# Shaping a nanobody against an NYN domain protein

Our target was an NYN domain-containing protein from Gordonia phosphorivorans, or possibly one domain of it. The site lay mostly on helices rich in leucine and alanine, with a short stretch of strand and a loop also contributing.

Here is the target sequence: MNATISIPSYRDVCAQRRLVLVDIENAARGATTSPDHVQTLRAEISHTLHLGAWDQIIVGCSHYSLLSAKLGWPTARFVVRSGPDGADLALLAELAQIDTSRFAELALVSGDHLFAPAVAAAGIPTTVLSHRTSLSRELRLAANRIRLLSTNHPAAA

And here is the starting nanobody: QVQLQESGGGLVQAGGSLRLSCAASRSISDFVALNWYRQPPGMQRELVATILGETNIFYADSVKGRFTISRDRARNTVYLQMNSLKPEDTGVYYCNAISISRYSPGDSAYWGQGTQVTVSS

The predicted pose of the binder on its target:
Amino acid sequence: MNATISIPSYRDVCAQRRLVLVDIENAARGATTSPDHVQTLRAEISHTLHLGAWDQIIVGCSHYSLLSAKLGWPTARFVVRSGPDGADLALLAELAQIDTSRFAELALVSGDHLFAPAVAAAGIPTTVLSHRTSLSRELRLAANRIRLLSTNHPAAA
Amino acid sequence: QVQLQESGGGLVQAGGSLRLSCAASRSISDFVALNWYRQPPGMQRELVATILGETNIFYADSVKGRFTISRDRARNTVYLQMNSLKPEDTGVYYCNAISISRYSPGDSAYWGQGTQVTVSS
């Protein structure tokens, strides 16, 4: 059941909004068990994407990671799904229900190819932020802009 | 367990039309995304068209205006109507569906075996 939402946003305000979807476990390369780890990822994501007050942020995670993610990123809305690709699927389900035309931009923190059709179908400029080695070809081709997470990666030459 | 089977491919002259079908072994209402990909000869697979949720439809720029994706829930089938075909549309076309699994959390994406489309000049 959809709640009636009266958002006191002027047309100019809606045109400035960005939808930000974060698969926190993709960014972490695994489950998160430490709020400090989540805070570090949040800081990098916030810096790289220049997150601000007009960003609507949805974080996907497994049930295992939920407590650490909420403690590390308390201002985000959370969607939770466990199992393989769980966080990505929870975020994909959210994106499928959202009218993206009400946003000026989409930012996605994930490299998973499952998002390529959704990013393509968003109909608004999209930025994908991912680890270089996790970024699928399909998602790279669907996005308008790519940014890379800055992590200590042994294979970087 | 979901199985997808494409049909409707074949050889057609440029300017012609084909309709691809993708029959699913389960209700297509269970999928959050229904997609067509194609793989041109010697190239990597590329996304052609998507139905995301109920209202979002995407077409690659190269096919926009010529291809139409649709679905028939009663027949559990996804279609790709391809009009004004060009030689560059030649390739193997794959049906793909993404499930927010009511059946298994481990099963997120399903692929058909593909159907060949060849457009002669």

Every structure and binding effect I describe was predicted by computation, and none was measured in a laboratory. Residues are numbered sequentially along each chain, without an antibody numbering scheme.

At the start, all three binding loops took part. CDR1 touched target Leu92 and Pro117, CDR2 covered Pro117 and several alanines, and CDR3 combined nonpolar packing with hydrogen bonds to target Arg81 and Asp85. The nanobody's framework residues Gln44 and Arg45 hydrogen-bonded to target Arg137. A script chose the substitutions, always making them in the binder and on the best design so far.

## 1. Thr55 to Arg and Phe58 to Trp

We began in CDR2, where Thr55 made no lasting contact and Phe58 rested against target Ala120 and Ala121. The sequence containing both substitutions was predicted to bind more tightly, and both were carried forward.

Arg55 found no steady partner either, while Trp58 kept the packing and hydrogen-bonded to the backbone of target Ala120. Tryptophan has a ring NH that phenylalanine lacks, but this candidate could not tell us which substitution mattered.

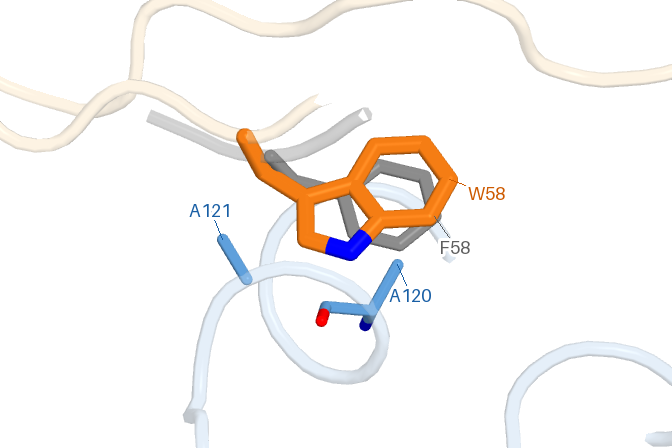
Phe58 to Trp is shown beside target Ala120 and Ala121, with the old side chain gray, the new one orange and the target's residues blue. These views use one predicted model apiece and draw its polar contacts as dashes; some don't hold up in repeat predictions, and the text doesn't count them.

## 2. Ile98 to Lys and Arg102 to Phe

In CDR3, Ile98 lay against target Leu114 and Pro117. Arg102 sat near the like charge of target Arg81, touched Gly83 and hydrogen-bonded to the backbone of Ser82 and Pro84. Against the best design so far, predicted binding was far worse.

No reliable placement of the binder emerged. Burying lysine's charge among nonpolar residues was a plausible cause, though losing the arginine's hydrogen bonds may also have hurt.

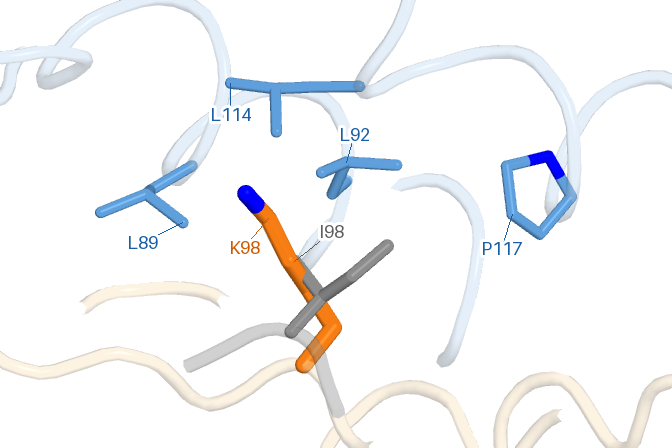
Ile98 to Lys is shown with target Leu89, Leu92, Leu114 and Pro117.

## 3. Gly106 to Trp

Gly106, in CDR3, only grazed target Pro84. When the binder took on tryptophan here, its modelled engagement was impaired.

Trp106 made no steady contact. The backbone hydrogen bond to target Arg81 passed from binder Ile100 to Ser101, and binder Asn56 gained one to the backbone of target Ala121. The bulky ring may have shifted the binder without offering any packing in return.

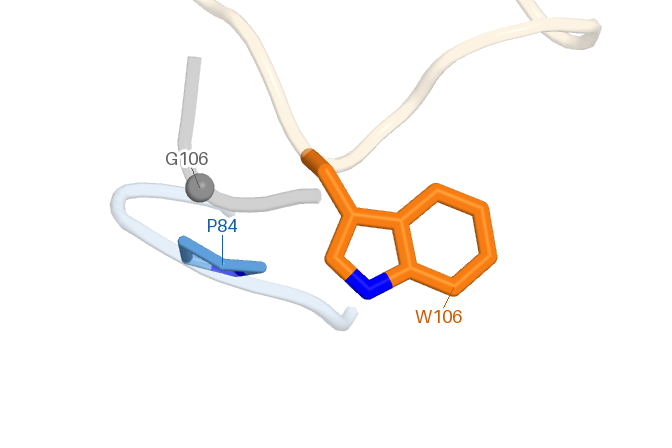
Gly106 to Trp is shown near target Pro84, with the old binder laid onto the new pose.

## 4. Ala109 to Glu

Further along CDR3, Ala109 scarcely reached target His113 and Leu114. For the glutamate variant, predicted binding improved, and it became the best design so far.

Glu109 packed against both residues and hydrogen-bonded to His113, although binder Ser108 lost its contact with Leu114. The longer side chain probably bridged a gap, laying its carbons against the leucine and presenting its carboxylate to the histidine.

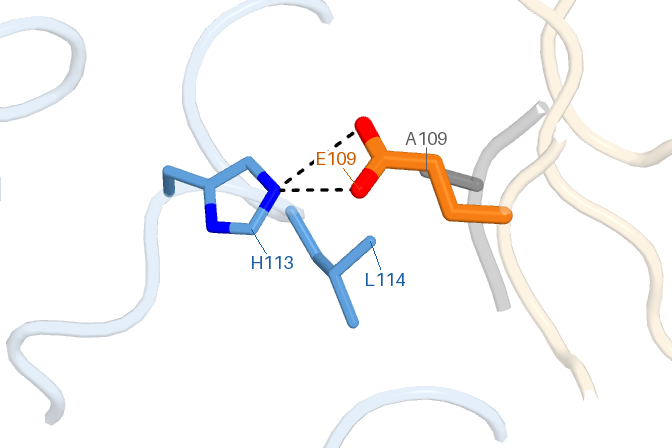
Ala109 to Glu is shown with target His113 and Leu114.

## 5. Asn35 to Thr and Ser108 to Asn

Asn35, in CDR1, touched target Pro117, while Ser108, in CDR3, touched target Leu89 and hydrogen-bonded to Asp85. The sequence containing both substitutions was computed to bind about as tightly as before, and neither was kept.

Both positions retained their packing. The bond to Asp85 disappeared, and binder Leu47 gained contact with target Ala116. Either that bond was worth little or other changes offset its loss.

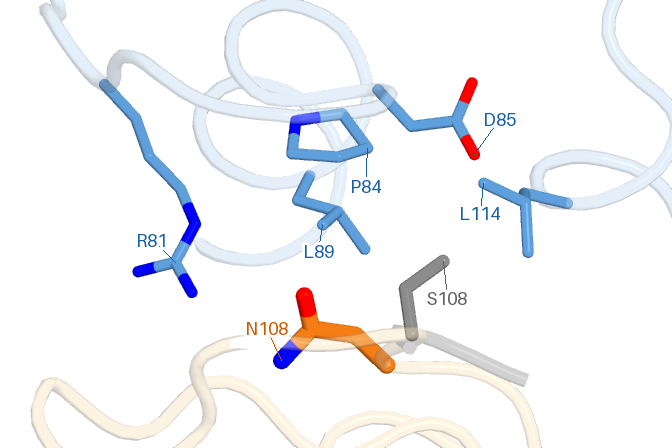
Ser108 to Asn is shown with target Arg81, Pro84, Asp85, Leu89 and Leu114.

## 6. Pro105 to Ile

Pro105, in CDR3, had no regular partner on the target. Compared with the best design so far, this candidate was predicted to be roughly equivalent, so proline stayed.

Isoleucine found no partner either, and the loop apparently did not depend on proline's rigidity.

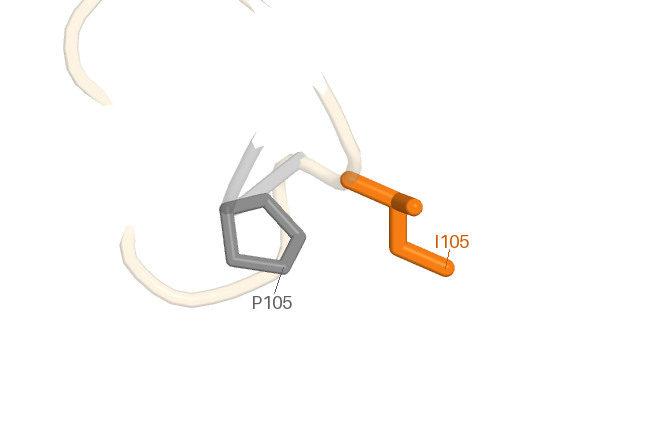
Pro105 to Ile is shown with the old binder laid onto the new pose and no target residue close enough to draw.

## 7. Ser101 to Gly

Ser101, in CDR3, made a backbone hydrogen bond to target Arg81. With glycine in its place, the binder's expected engagement was preserved, but the substitution was not adopted.

Gly101 had no persistent contact, which suggested that this particular bond was dispensable.

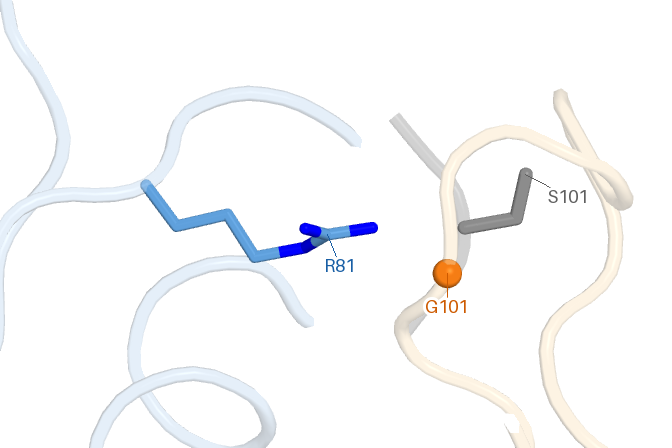
Ser101 to Gly is shown beside target Arg81.

## 8. Glu109 to Asn

We returned to Glu109, which hydrogen-bonded to target His113 and lay against both His113 and Leu114. For the asparagine variant, computed binding deteriorated.

Asn109 kept only the contact with Leu114. Asparagine can form hydrogen bonds, but it is shorter and uncharged, so it probably could not engage the histidine as glutamate had.

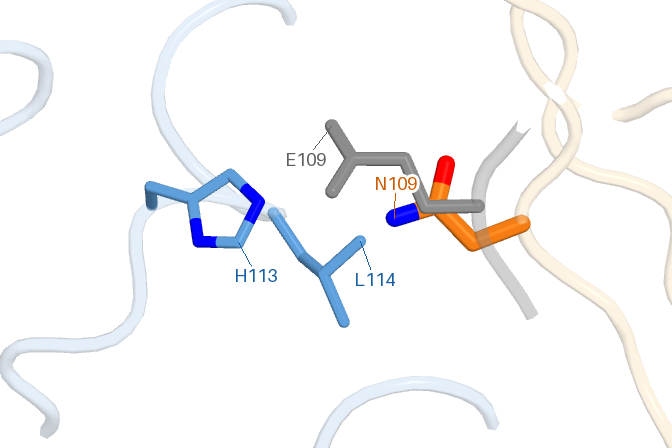
Glu109 to Asn is shown with target His113 and Leu114.

## 9. Ile98 to Phe

By now, binder Ile98 nestled against target Leu92 and Leu114. The sequence containing phenylalanine was predicted to bind more loosely.

Phe98 touched the same leucines, and binder Val32 gained contact with target Ala93, but binder Glu109 came away from Leu114. The larger, flat ring may have crowded its neighbours. Being nonpolar seemed insufficient here without the matching shape.

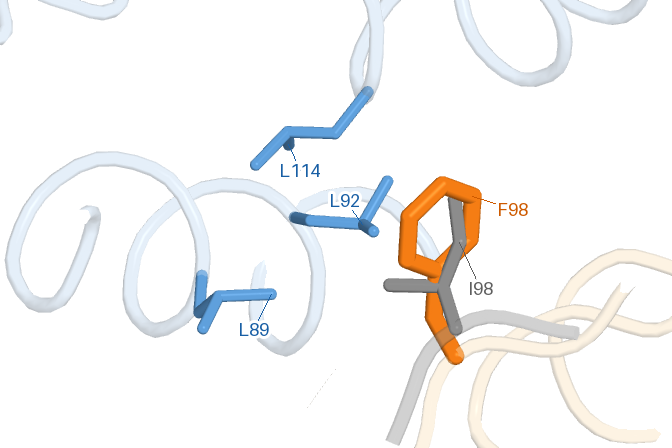
Ile98 to Phe is shown with target Leu89, Leu92 and Leu114.

## 10. Gly106 to Ser

Binder Gly106 still only brushed target Pro84. Set against the best design so far, the serine candidate had about equal predicted binding, and glycine remained.

Ser106 held no steady contact. Since a small side chain was tolerated, the earlier trouble with tryptophan more likely came from bulk than from a strict need for glycine.

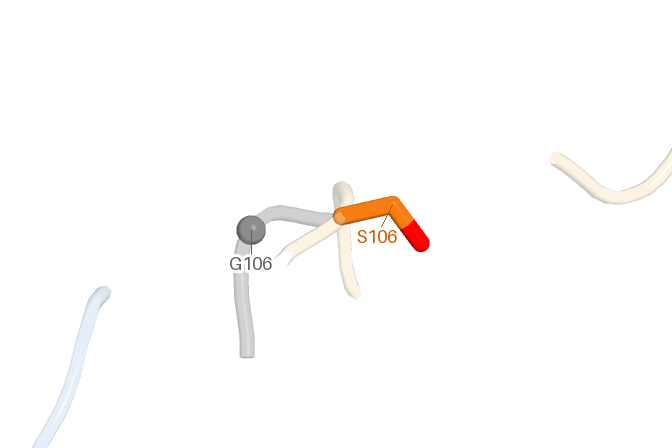
Gly106 to Ser is shown with no target residue near enough to draw.

## 11. Leu52 to Phe

Back in CDR2, Leu52 sat against target Ala96 and Ala118. Once the binder took on phenylalanine, its modelled engagement was enhanced, and this substitution was carried forward.

Phe52 kept both alanines and also reached target Leu92 and Leu95. Elsewhere, binder Arg102 gained packing with target Arg81, and binder Leu47 lost contact with target Pro117. Small alanines leave room on a helical surface, and the ring probably filled that room more completely than leucine had.

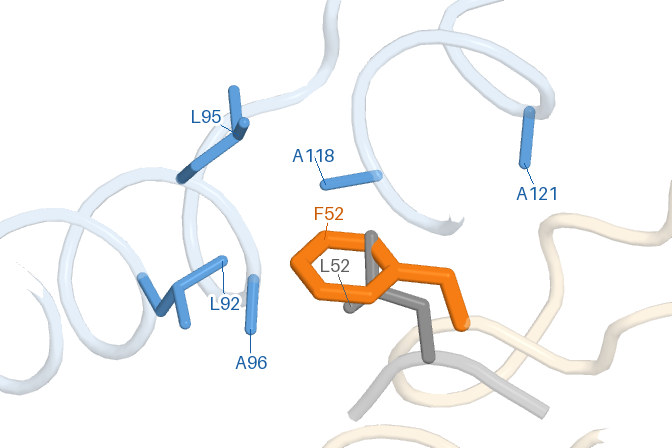
Leu52 to Phe is shown with target Leu92, Leu95, Ala96, Ala118 and Ala121.

## 12. Trp58 to Leu

Binder Trp58 covered target Ala120 and Ala121 and hydrogen-bonded to the backbone of Ala120. For the leucine variant, predicted binding weakened.

Leu58 still touched both alanines but made no hydrogen bond. The broad ring and its NH had gone together, so either loss might have been responsible.

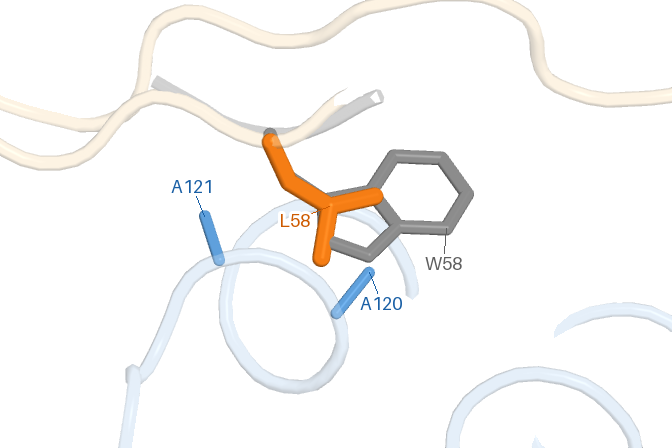
Trp58 to Leu is shown with target Ala120 and Ala121.

## 13. Phe52 to Lys and Ser99 to Asn

Binder Phe52 lay among target Leu92, Leu95, Ala96 and Ala118, while Ser99, in CDR3, hardly met target Leu89. The sequence containing both substitutions was computed to bind far more loosely.

Lys52 held none of the ring's contacts, and Asn99 remained marginal. Binder Thr50 and Ile100 lost their packing against target Pro117 and Leu89, respectively. A new salt bridge from binder Arg45 to target Glu138 did not compensate, nor did a hydrogen bond from binder Arg102 to the backbone of target Val80. I suspected the charged lysine at a nonpolar patch, though it was never tested alone.

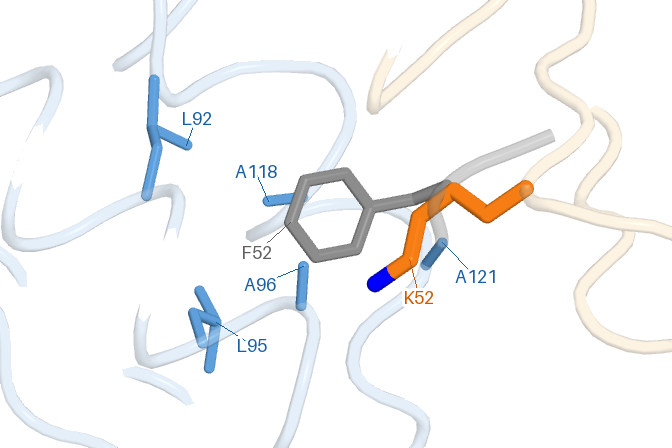
Phe52 to Lys is shown with target Leu92, Leu95, Ala96, Ala118 and Ala121.

## 14. Ile100 to Leu

Ile100, in CDR3, touched target Leu89 and Ala93 and made a backbone hydrogen bond to Arg81. Relative to the best design so far, predicted binding was about the same, so isoleucine stayed.

Leu100 preserved all those contacts, probably because it is so similar in size and chemistry. Binder Arg102 traded its packing against target Arg81 for contacts with Ser82, Gly83 and Pro84.

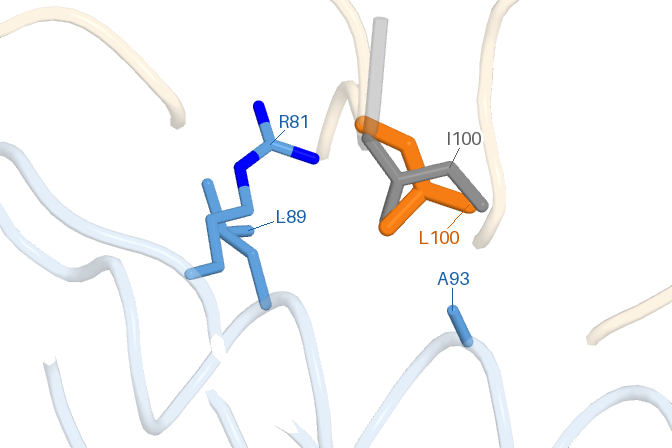
Ile100 to Leu is shown with target Arg81, Leu89 and Ala93.

## 15. Thr50 to Tyr and Gly53 to Pro

In CDR2, Thr50 rested on target Pro117, and Gly53 just skimmed target Ala96. With both substitutions, the binder's predicted engagement was severely impaired.

The complex could not be modelled with confidence, leaving no new contacts to inspect. Tyrosine may have been too large, proline may have distorted the loop, or both.

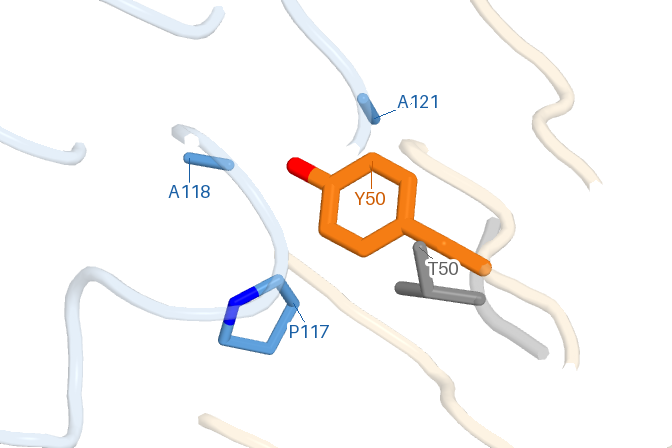
Thr50 to Tyr is shown with target Pro117, Ala118 and Ala121.

## 16. Glu109 to Leu

At this stage, binder Glu109 hydrogen-bonded to target His113 and touched Leu114. For the leucine variant, expected binding deteriorated.

Leu109 packed against both residues without the hydrogen bond. Binder Ile100 and Arg102 lost their contacts with target Arg81, while binder Val32 and Ile100 gained packing with target Ala96 and Leu92, respectively. Taken with alanine and asparagine, leucine suggested that glutamate's advantage lay in its polar link to His113.

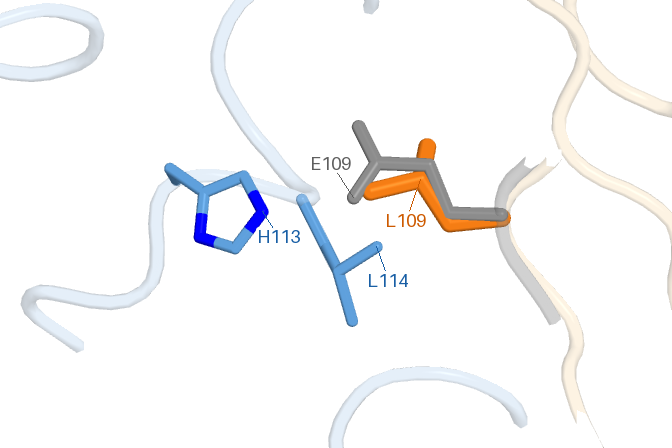
Glu109 to Leu is shown with target His113 and Leu114.

## 17. Trp58 to Phe

Binder Trp58 still lay over target Ala120 and Ala121, with its hydrogen bond to the Ala120 backbone. The sequence restoring phenylalanine was predicted to bind with essentially unchanged tightness, and tryptophan was retained.

Phe58 kept the packing and lost the bond. Since leucine had fared worse, an aromatic surface probably mattered more than the hydrogen bond. The first candidate's gain therefore could not simply be credited to tryptophan, and the contacts did not explain any contribution from binder Arg55.

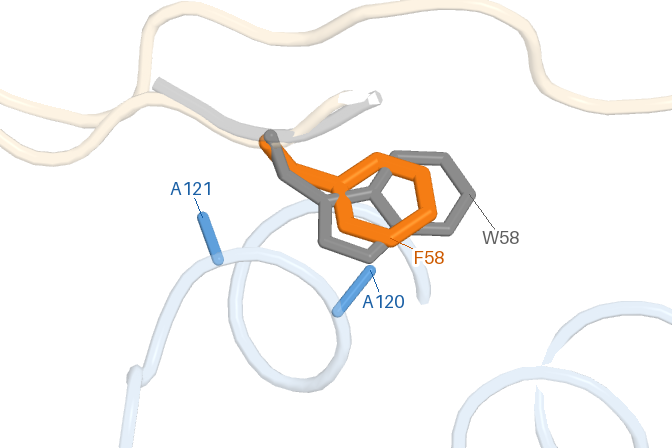
Trp58 to Phe is shown with target Ala120 and Ala121.

## The final design and what the target wanted

The best design overall was candidate 11, which carried Leu52 to Phe, Thr55 to Arg, Phe58 to Trp and Ala109 to Glu. Its predicted binding was far better than that of the starting nanobody, and its interface was modelled with confidence.

Here is its sequence: QVQLQESGGGLVQAGGSLRLSCAASRSISDFVALNWYRQPPGMQRELVATIFGERNIWYADSVKGRFTISRDRARNTVYLQMNSLKPEDTGVYYCNAISISRYSPGDSEYWGQGTQVTVSS

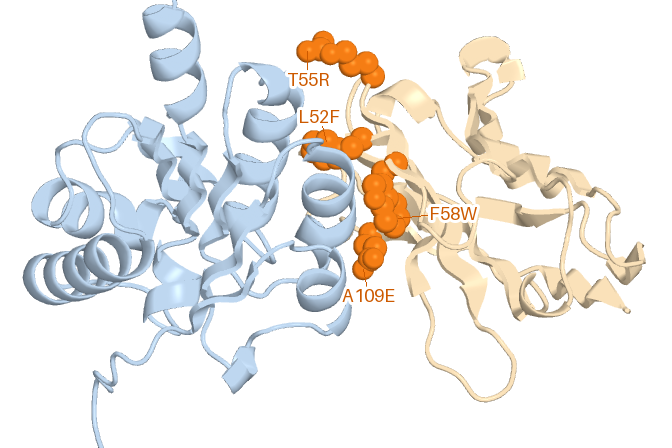
The whole final complex is shown with the target pale blue, the binder pale orange and the side chains that differ from the start as orange spheres.

So what did this target want from a binder? The predictions favored aromatic rings in CDR2: phenylalanine at position 52 against target Leu92, Leu95, Ala96 and Ala118, and tryptophan or phenylalanine at 58 over target Ala120 and Ala121. In CDR3, they favored glutamate at 109 to reach target His113, isoleucine at 98 against target Leu114, and isoleucine or leucine at 100 against target Leu89 and Ala93.

Around these, binder Asn35 and Thr50 touched target Pro117, binder Ser108 bonded to target Asp85, and binder Gln44 and Arg45 held target Arg137. Binder positions 35, 101, 105 and 108 tolerated the substitutions tried.

The predictions argued against extra bulk at binder positions 98 and 106, leucine at 58, and giving up the hydrogen bond at 109. They were least favorable to lysine at the nonpolar contacts of 52 or 98, and to tyrosine at 50 with proline at 53, although each of those warnings came from a pair of substitutions.